# Fitting a minibinder to a DNA ligase BRCT domain

The surface this binder covers is a patch of helix and neighboring loop on the BRCT domain of DNA ligase from Frankia casuarinae. A 69-residue minibinder meets it with two helices and the loop between them.

Target sequence: EGPRPLDGVTVVITGTLTDWSRDSAKEAVEARGGKVTGSVSRKTTAVVVGADPGASKYDKARSLRIPMLDEAGFAVLLAQGVDAASKLAVP

Starting binder: MNYSRGERNEILREAIREYLRLRSALRRAGFSRRQTRRTLRKLLFSYFFEKKGFSEEEARRFTREIMAL

Here is the predicted structure of the unmutated complex.
Amino acid sequence: EGPRPLDGVTVVITGTLTDWSRDSAKEAVEARGGKVTGSVSRKTTAVVVGADPGASKYDKARSLRIPMLDEAGFAVLLAQGVDAASKLAVP
Amino acid sequence: MNYSRGERNEILREAIREYLRLRSALRRAGFSRRQTRRTLRKLLFSYFFEKKGFSEEEARRFTREIMAL
């Protein structure tokens, strides 16, 4: 099997997604070599923000300037990797 | 934001190219037609409304027109 497209990528998911449950989103990231964690840190690659996101995760992402993706950006992350998704991130 | 007609046409052409490229990429990655369309609709609207500064009405119209391709 070749290199995984999300190897080295750490994602935090907050809020509710339309096309994924929390578990299925985690599975999708992990299937591509990435990790999903519960807390935003300086090692977090991106935060995926769904509906009604948790205030603390949202605020931490802004404070640490971690790129934030909506669900469409998450789909691009899964399909094309971090470089393509970063063009869609909110600063 | 006010664009000349030529600038608007360039913005629309760029959006169409990106839409077609991403549509193919999402489908190759295994996303369903429904998931692909929902994703592209959000990306196009955000591009026109948030990045390019068109009005909400214009952004929805351009998005609808491109999605019909």

All structures and outcomes here are computed predictions about the interface, not measurements. Each step mutates the baseline, meaning the best binder so far, and is compared with it.

## The binder's loop and second helix

Binder Phe31, in the loop, rests against the target's Trp20, Ala75 and Leu78, while binder Lys42 touches target Ala72. What happens when both become tryptophan, in F31W/K42W? The result is a large predicted loss, and the binder can no longer be placed reliably. The rings may be too bulky, though either mutation could be responsible.

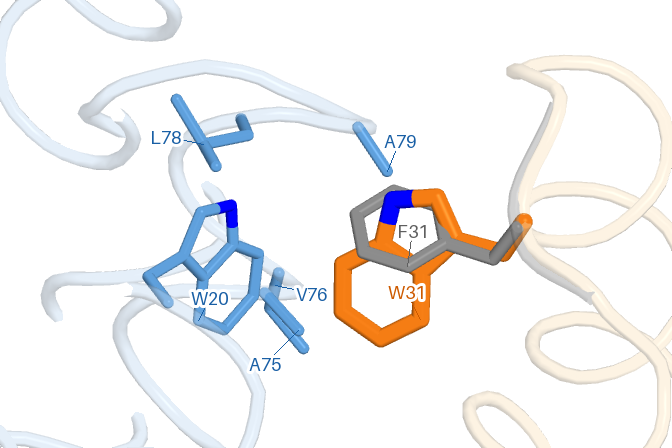
F31W overlaid on the baseline pose, with the old side chain gray, the new one orange, and target residues including Trp20, Ala75 and Leu78 blue. The close-ups each come from a single predicted structure, whose polar contacts are dashed; the text counts only contacts that most of the models share.

On the binder's second helix, Thr39, Lys42 and Leu43 surround target Ala72, with Thr39 also reaching target Ala75 and Leu43 target Leu88. How does an aromatic face, T39W/K42F/L43F, fare? It scores far below the baseline, with no dependable binding position. Large rings might hold the helix away from the target's alanines.

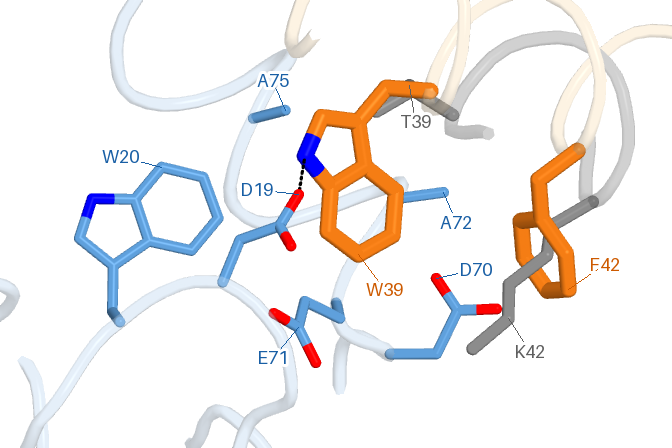
T39W and K42F near target Trp20, Asp70, Ala72 and Ala75.

Binder Arg38 touches target Thr18 and forms a salt bridge with Asp19. What if it and Leu43, the partner of target Ala72 and Leu88, become neutral and polar in R38S/L43N? The variant is predicted to bind much more weakly, and its placement is uncertain. Giving up both a charge pair and a nonpolar contact is a plausible cause.

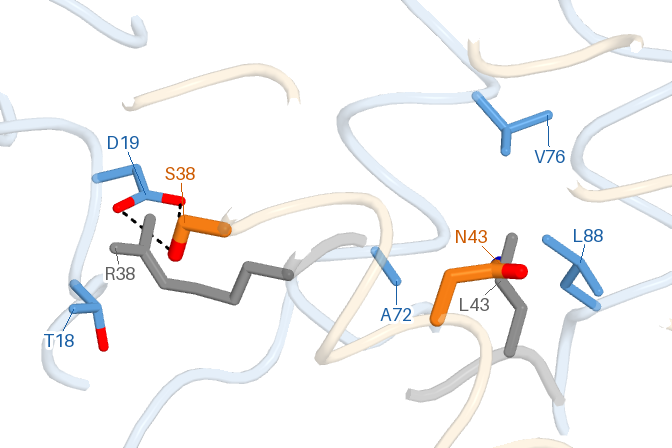
R38S/L43N with target Thr18, Asp19, Ala72 and Leu88.

Would L26K/R38K behave differently? It keeps a positive charge facing target Asp19 and adds another where binder Leu26 meets target Ala75. This too underperforms badly in silico, leaving no trustworthy contacts to inspect. Lysine may be costly to bury at 26, or a poor substitute for arginine's broad charged tip at 38.

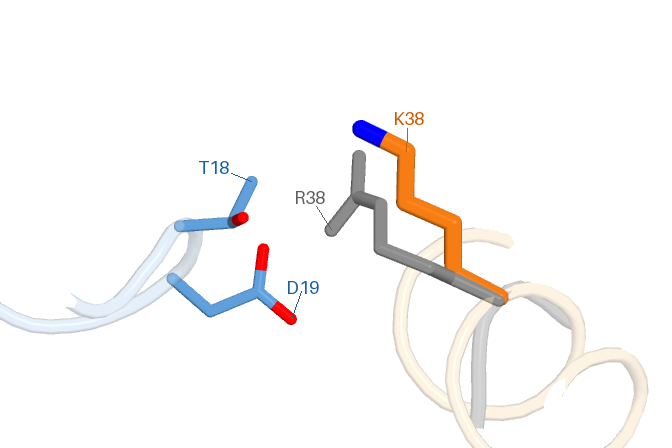
R38K laid onto the baseline pose beside target Thr18 and Asp19.

What about smaller side chains? F31S/R38S/L43V trims the binder residues that meet target Trp20, Asp19 and Leu88, respectively. The step is predicted to be strongly deleterious, and no clear docking emerges. Too much contact is probably removed, but the three effects cannot be separated.

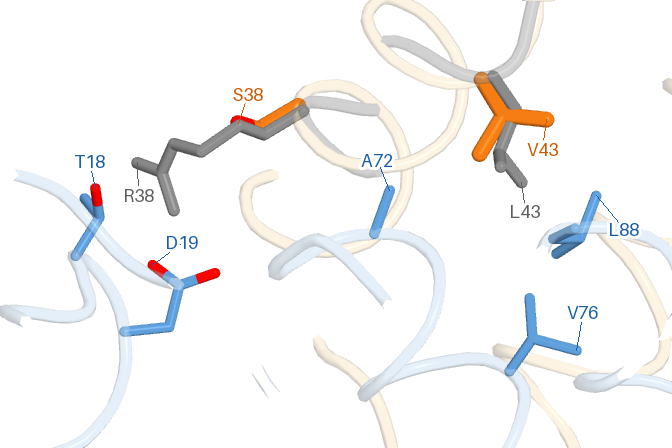
R38S and L43V on the baseline pose, with target Asp19, Ala72 and Leu88.

## Around the target's Gln80 and Asp19

On the binder's first helix, Leu22 grazes target Gln80 and Ala29 sits against target Ala79. What does L22F/A29R do? It brings a large predicted loss and an unresolved binding position. One reading is that the helices lie too close for bigger side chains. The starting design remains the baseline.

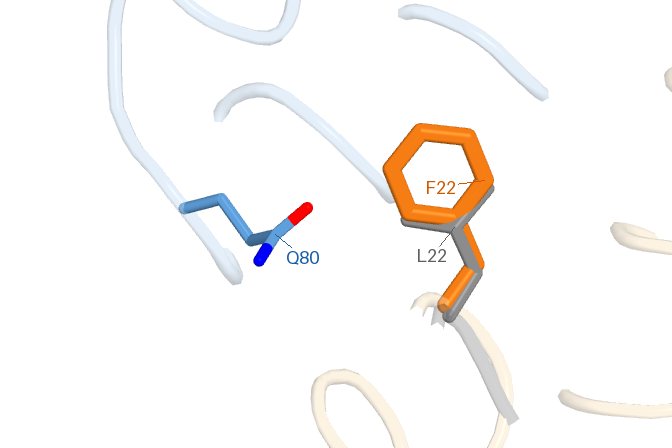
L22F superimposed on the baseline pose near target Gln80.

Binder Arg21 has no lasting target contact, while Gln35 leans on target Asp19. How does R21E/Q35M compare? It outperforms the baseline in silico and replaces it. Met35 keeps Asp19 and adds target Trp20, and binder Leu26 gains target Ala79. Methionine's flexible, nonpolar chain suits an aromatic neighbor, which may explain the gain, although the charge reversal at 21 could contribute.

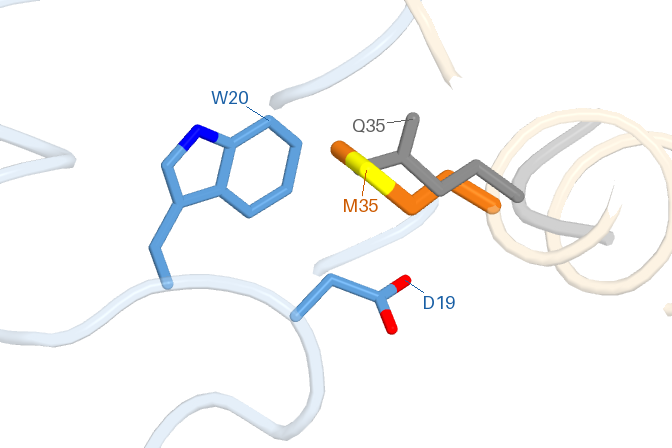
Q35M beside target Asp19 and Trp20.

Binder Arg38 now lies against target Thr18 and Asp19, keeping its salt bridge, and Thr39 covers target Ala72 and Ala75. What follows from R38T/T39I? The variant scores far below the baseline and cannot be positioned with confidence. Threonine cannot make the salt bridge, a likely cost, and isoleucine may also crowd the alanines.

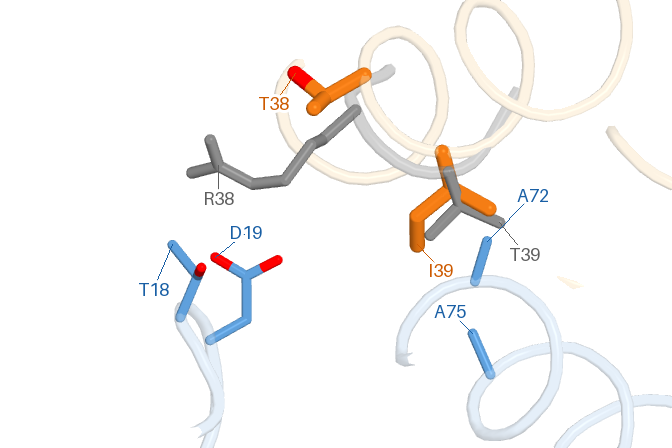
R38T/T39I with target Thr18, Asp19, Ala72 and Ala75.

Binder Glu18 and Ser46 hold no steady contacts, whereas Leu43 touches target Ala72 and Leu88. Where does E18G/L43V/S46N land? It is predicted to be beneficial and becomes the baseline. Val43 retains only Leu88, Asn46 brushes target Asp70, and Gly18 has no steady partner. Binder Arg38 also loses its packing against Asp19, so the contacts do not readily explain the gain. Valine is tolerated here, suggesting that the serines were the trouble in F31S/R38S/L43V.

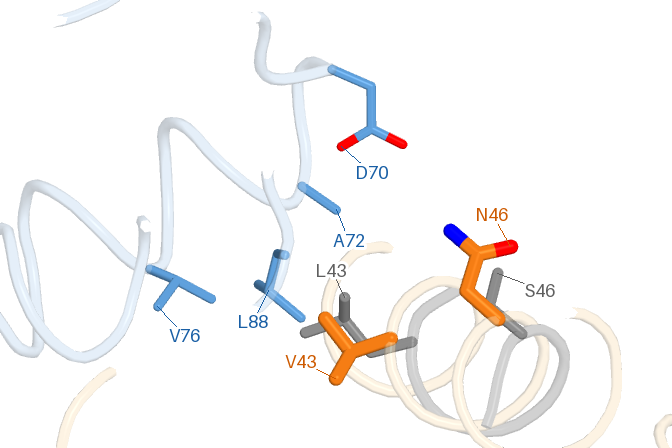
L43V and S46N near target Asp70, Ala72 and Leu88.

In this baseline, binder Glu21 skims target Gln80 and Met35 contacts target Asp19 and Trp20. What happens on restoring the original residues with E21R/M35Q? The variant is predicted to bind more weakly, so Glu21 and Met35 stay. Arg21 skims Gln80 just as glutamate does, but Gln35 loses Trp20. That points toward methionine as the useful residue, although the two positions again change together.

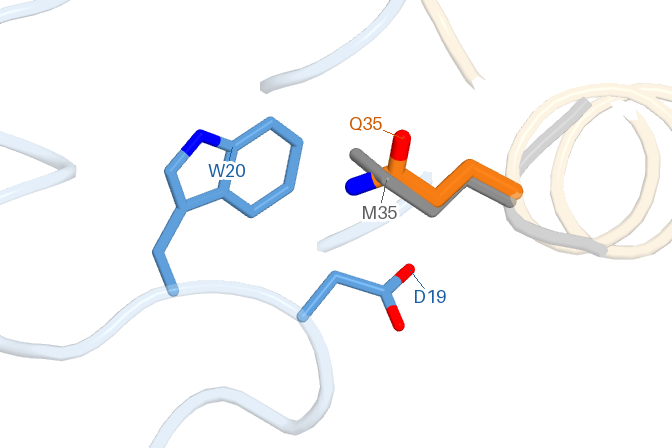
M35Q next to target Asp19 and Trp20.

## Along the target helix from Ala72 to Gln80

Binder Leu22 now nestles against target Val76 and Gln80, and Phe31 still meets target Trp20, Ala75 and Leu78. What comes of adding one ring and removing another, in L22Y/F31M? A large predicted loss follows, without a credible model of the complex. Tyrosine may fit poorly at 22, or methionine may fail to reproduce phenylalanine's flat shape.

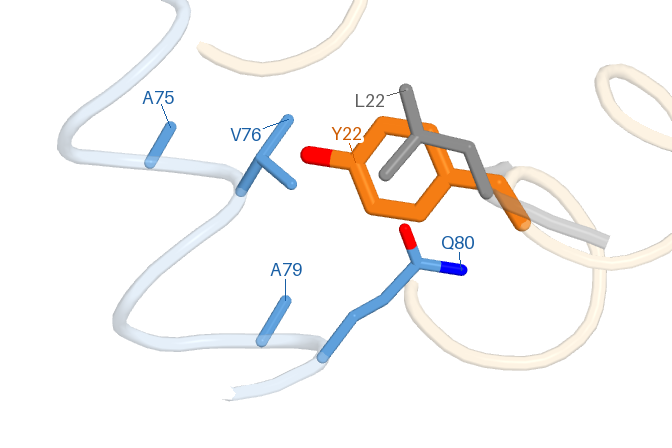
L22Y overlaid on the baseline pose, with target Val76, Ala79 and Gln80.

Binder Lys42 now forms a salt bridge with target Asp70 besides touching Ala72. How does E21D/L22I/K42L do, replacing it while also altering Glu21, near target Gln80, and Leu22, on target Val76 and Gln80? It underperforms by a wide margin in silico, and its contacts are uncertain. Removing the charge is one suspect, though even leucine to isoleucine changes the shape a helix presents.

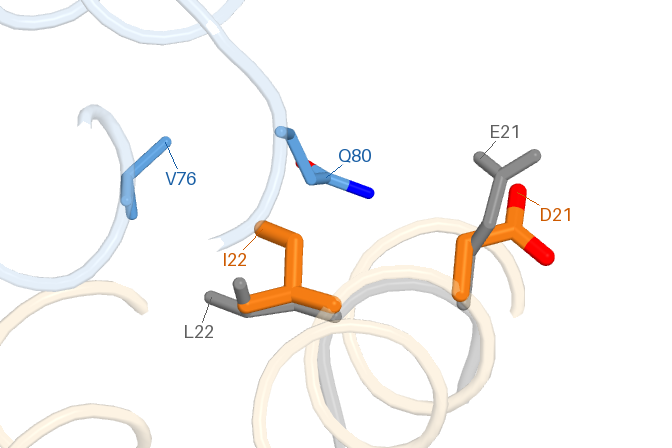
E21D and L22I by target Val76 and Gln80.

Binder Ala25 and Ala29 face target Gln80 and Ala79, respectively. What is the effect of A25L/A29D? It is predicted to be strongly deleterious, with no settled placement. As in L22F/A29R, a larger, charged residue at 29 probably suits the opposing methyl group poorly, and Leu25 may add crowding.

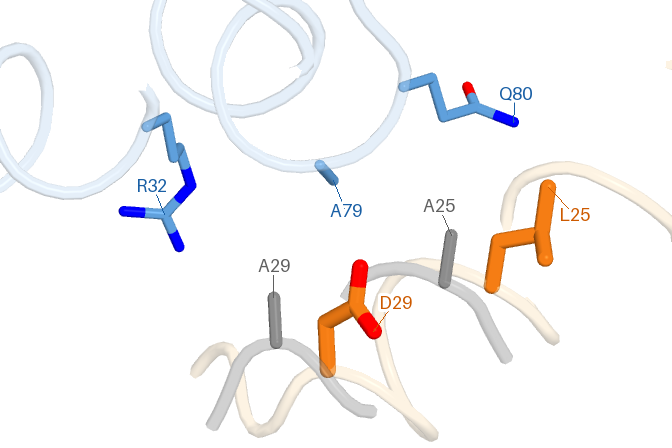
A25L/A29D with target Arg32, Ala79 and Gln80.

What about changing both binder helices with L22S/T39W/K42M? Leu22 contacts target Val76 and Gln80, Thr39 target Ala72 and Ala75, and Lys42 target Asp70 and Ala72. The variant scores far below the baseline, and where it sits is unclear. Lost packing, excess bulk and a missing salt bridge could each play a part.

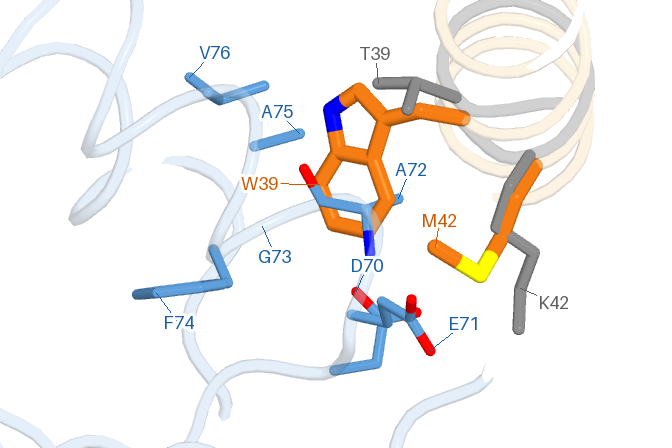
T39W and K42M on the baseline pose, along target residues Asp70 to Val76.

Neither Tyr19 nor Thr36 of the binder touches the target consistently. Does Y19F/T36Q make a difference? It gives a predicted gain and is carried forward. Neither new residue makes a steady contact, and binder Leu26 loses target Ala75, so the contacts leave this result unexplained.

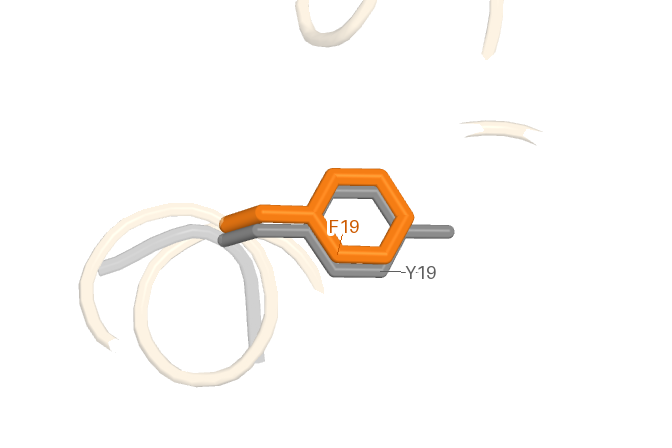
Y19F, with no target residue close enough to be drawn.

What does L22E/F31Y do, adding a charge where binder Leu22 meets target Val76 and Gln80, and a hydroxyl where Phe31 meets target Trp20, Ala75 and Leu78? The variant is predicted to bind far more weakly, with no reliable arrangement on the target, and is set aside. Either polar group may be costly to bury against nonpolar neighbors.

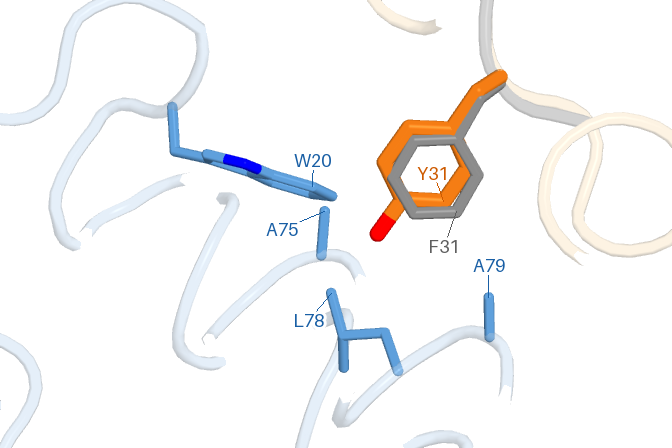
F31Y laid onto the baseline pose among target Trp20, Ala75, Leu78 and Ala79.

## The interface as a whole

The best design carries E18G/Y19F/R21E/Q35M/T36Q/L43V/S46N. It scores far above the starting binder, and its interface is predicted with confidence.

Final binder: MNYSRGERNEILREAIRGFLELRSALRRAGFSRRMQRRTLRKVLFNYFFEKKGFSEEEARRFTREIMAL

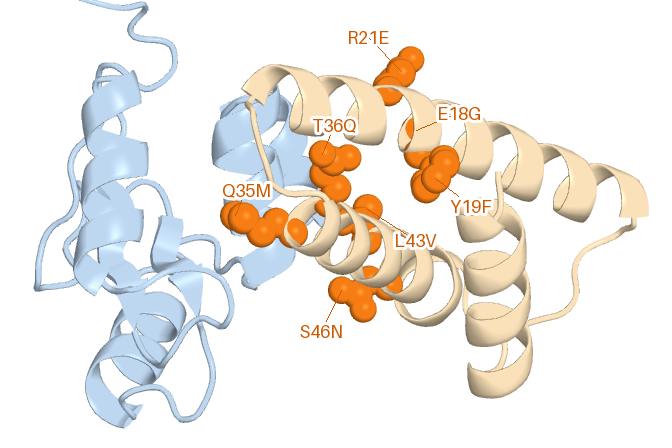
The final complex, with the target pale blue, the binder pale orange and side chains that differ from the start as orange spheres.

Every step changes several residues, so the preferences of single positions are inferences, and some gains have no clear structural explanation.

The predictions favor a closely fitted nonpolar center. Binder Phe31 sets a plain aromatic ring against target Trp20, Ala75 and Leu78, and flexible Met35 also covers Trp20. On the binder's first helix, Leu22, Ala25, Leu26 and Ala29 line the target's Val76, Ala79 and Gln80. On the second, compact Thr39 lies over target Ala72 and Ala75, and aliphatic Val43 meets target Leu88. Positive side chains flank this center, with binder Arg38 paired to target Asp19 and binder Lys42 to target Asp70.

The predictions disfavor combinations that replace the binder's Leu22, Phe31, Arg38 or Lys42, put charge at 26 or 29, or enlarge 25, 29 or 39. They favor keeping those last three positions small, so that the binder's helices can lie close to the target's alanine-rich surface.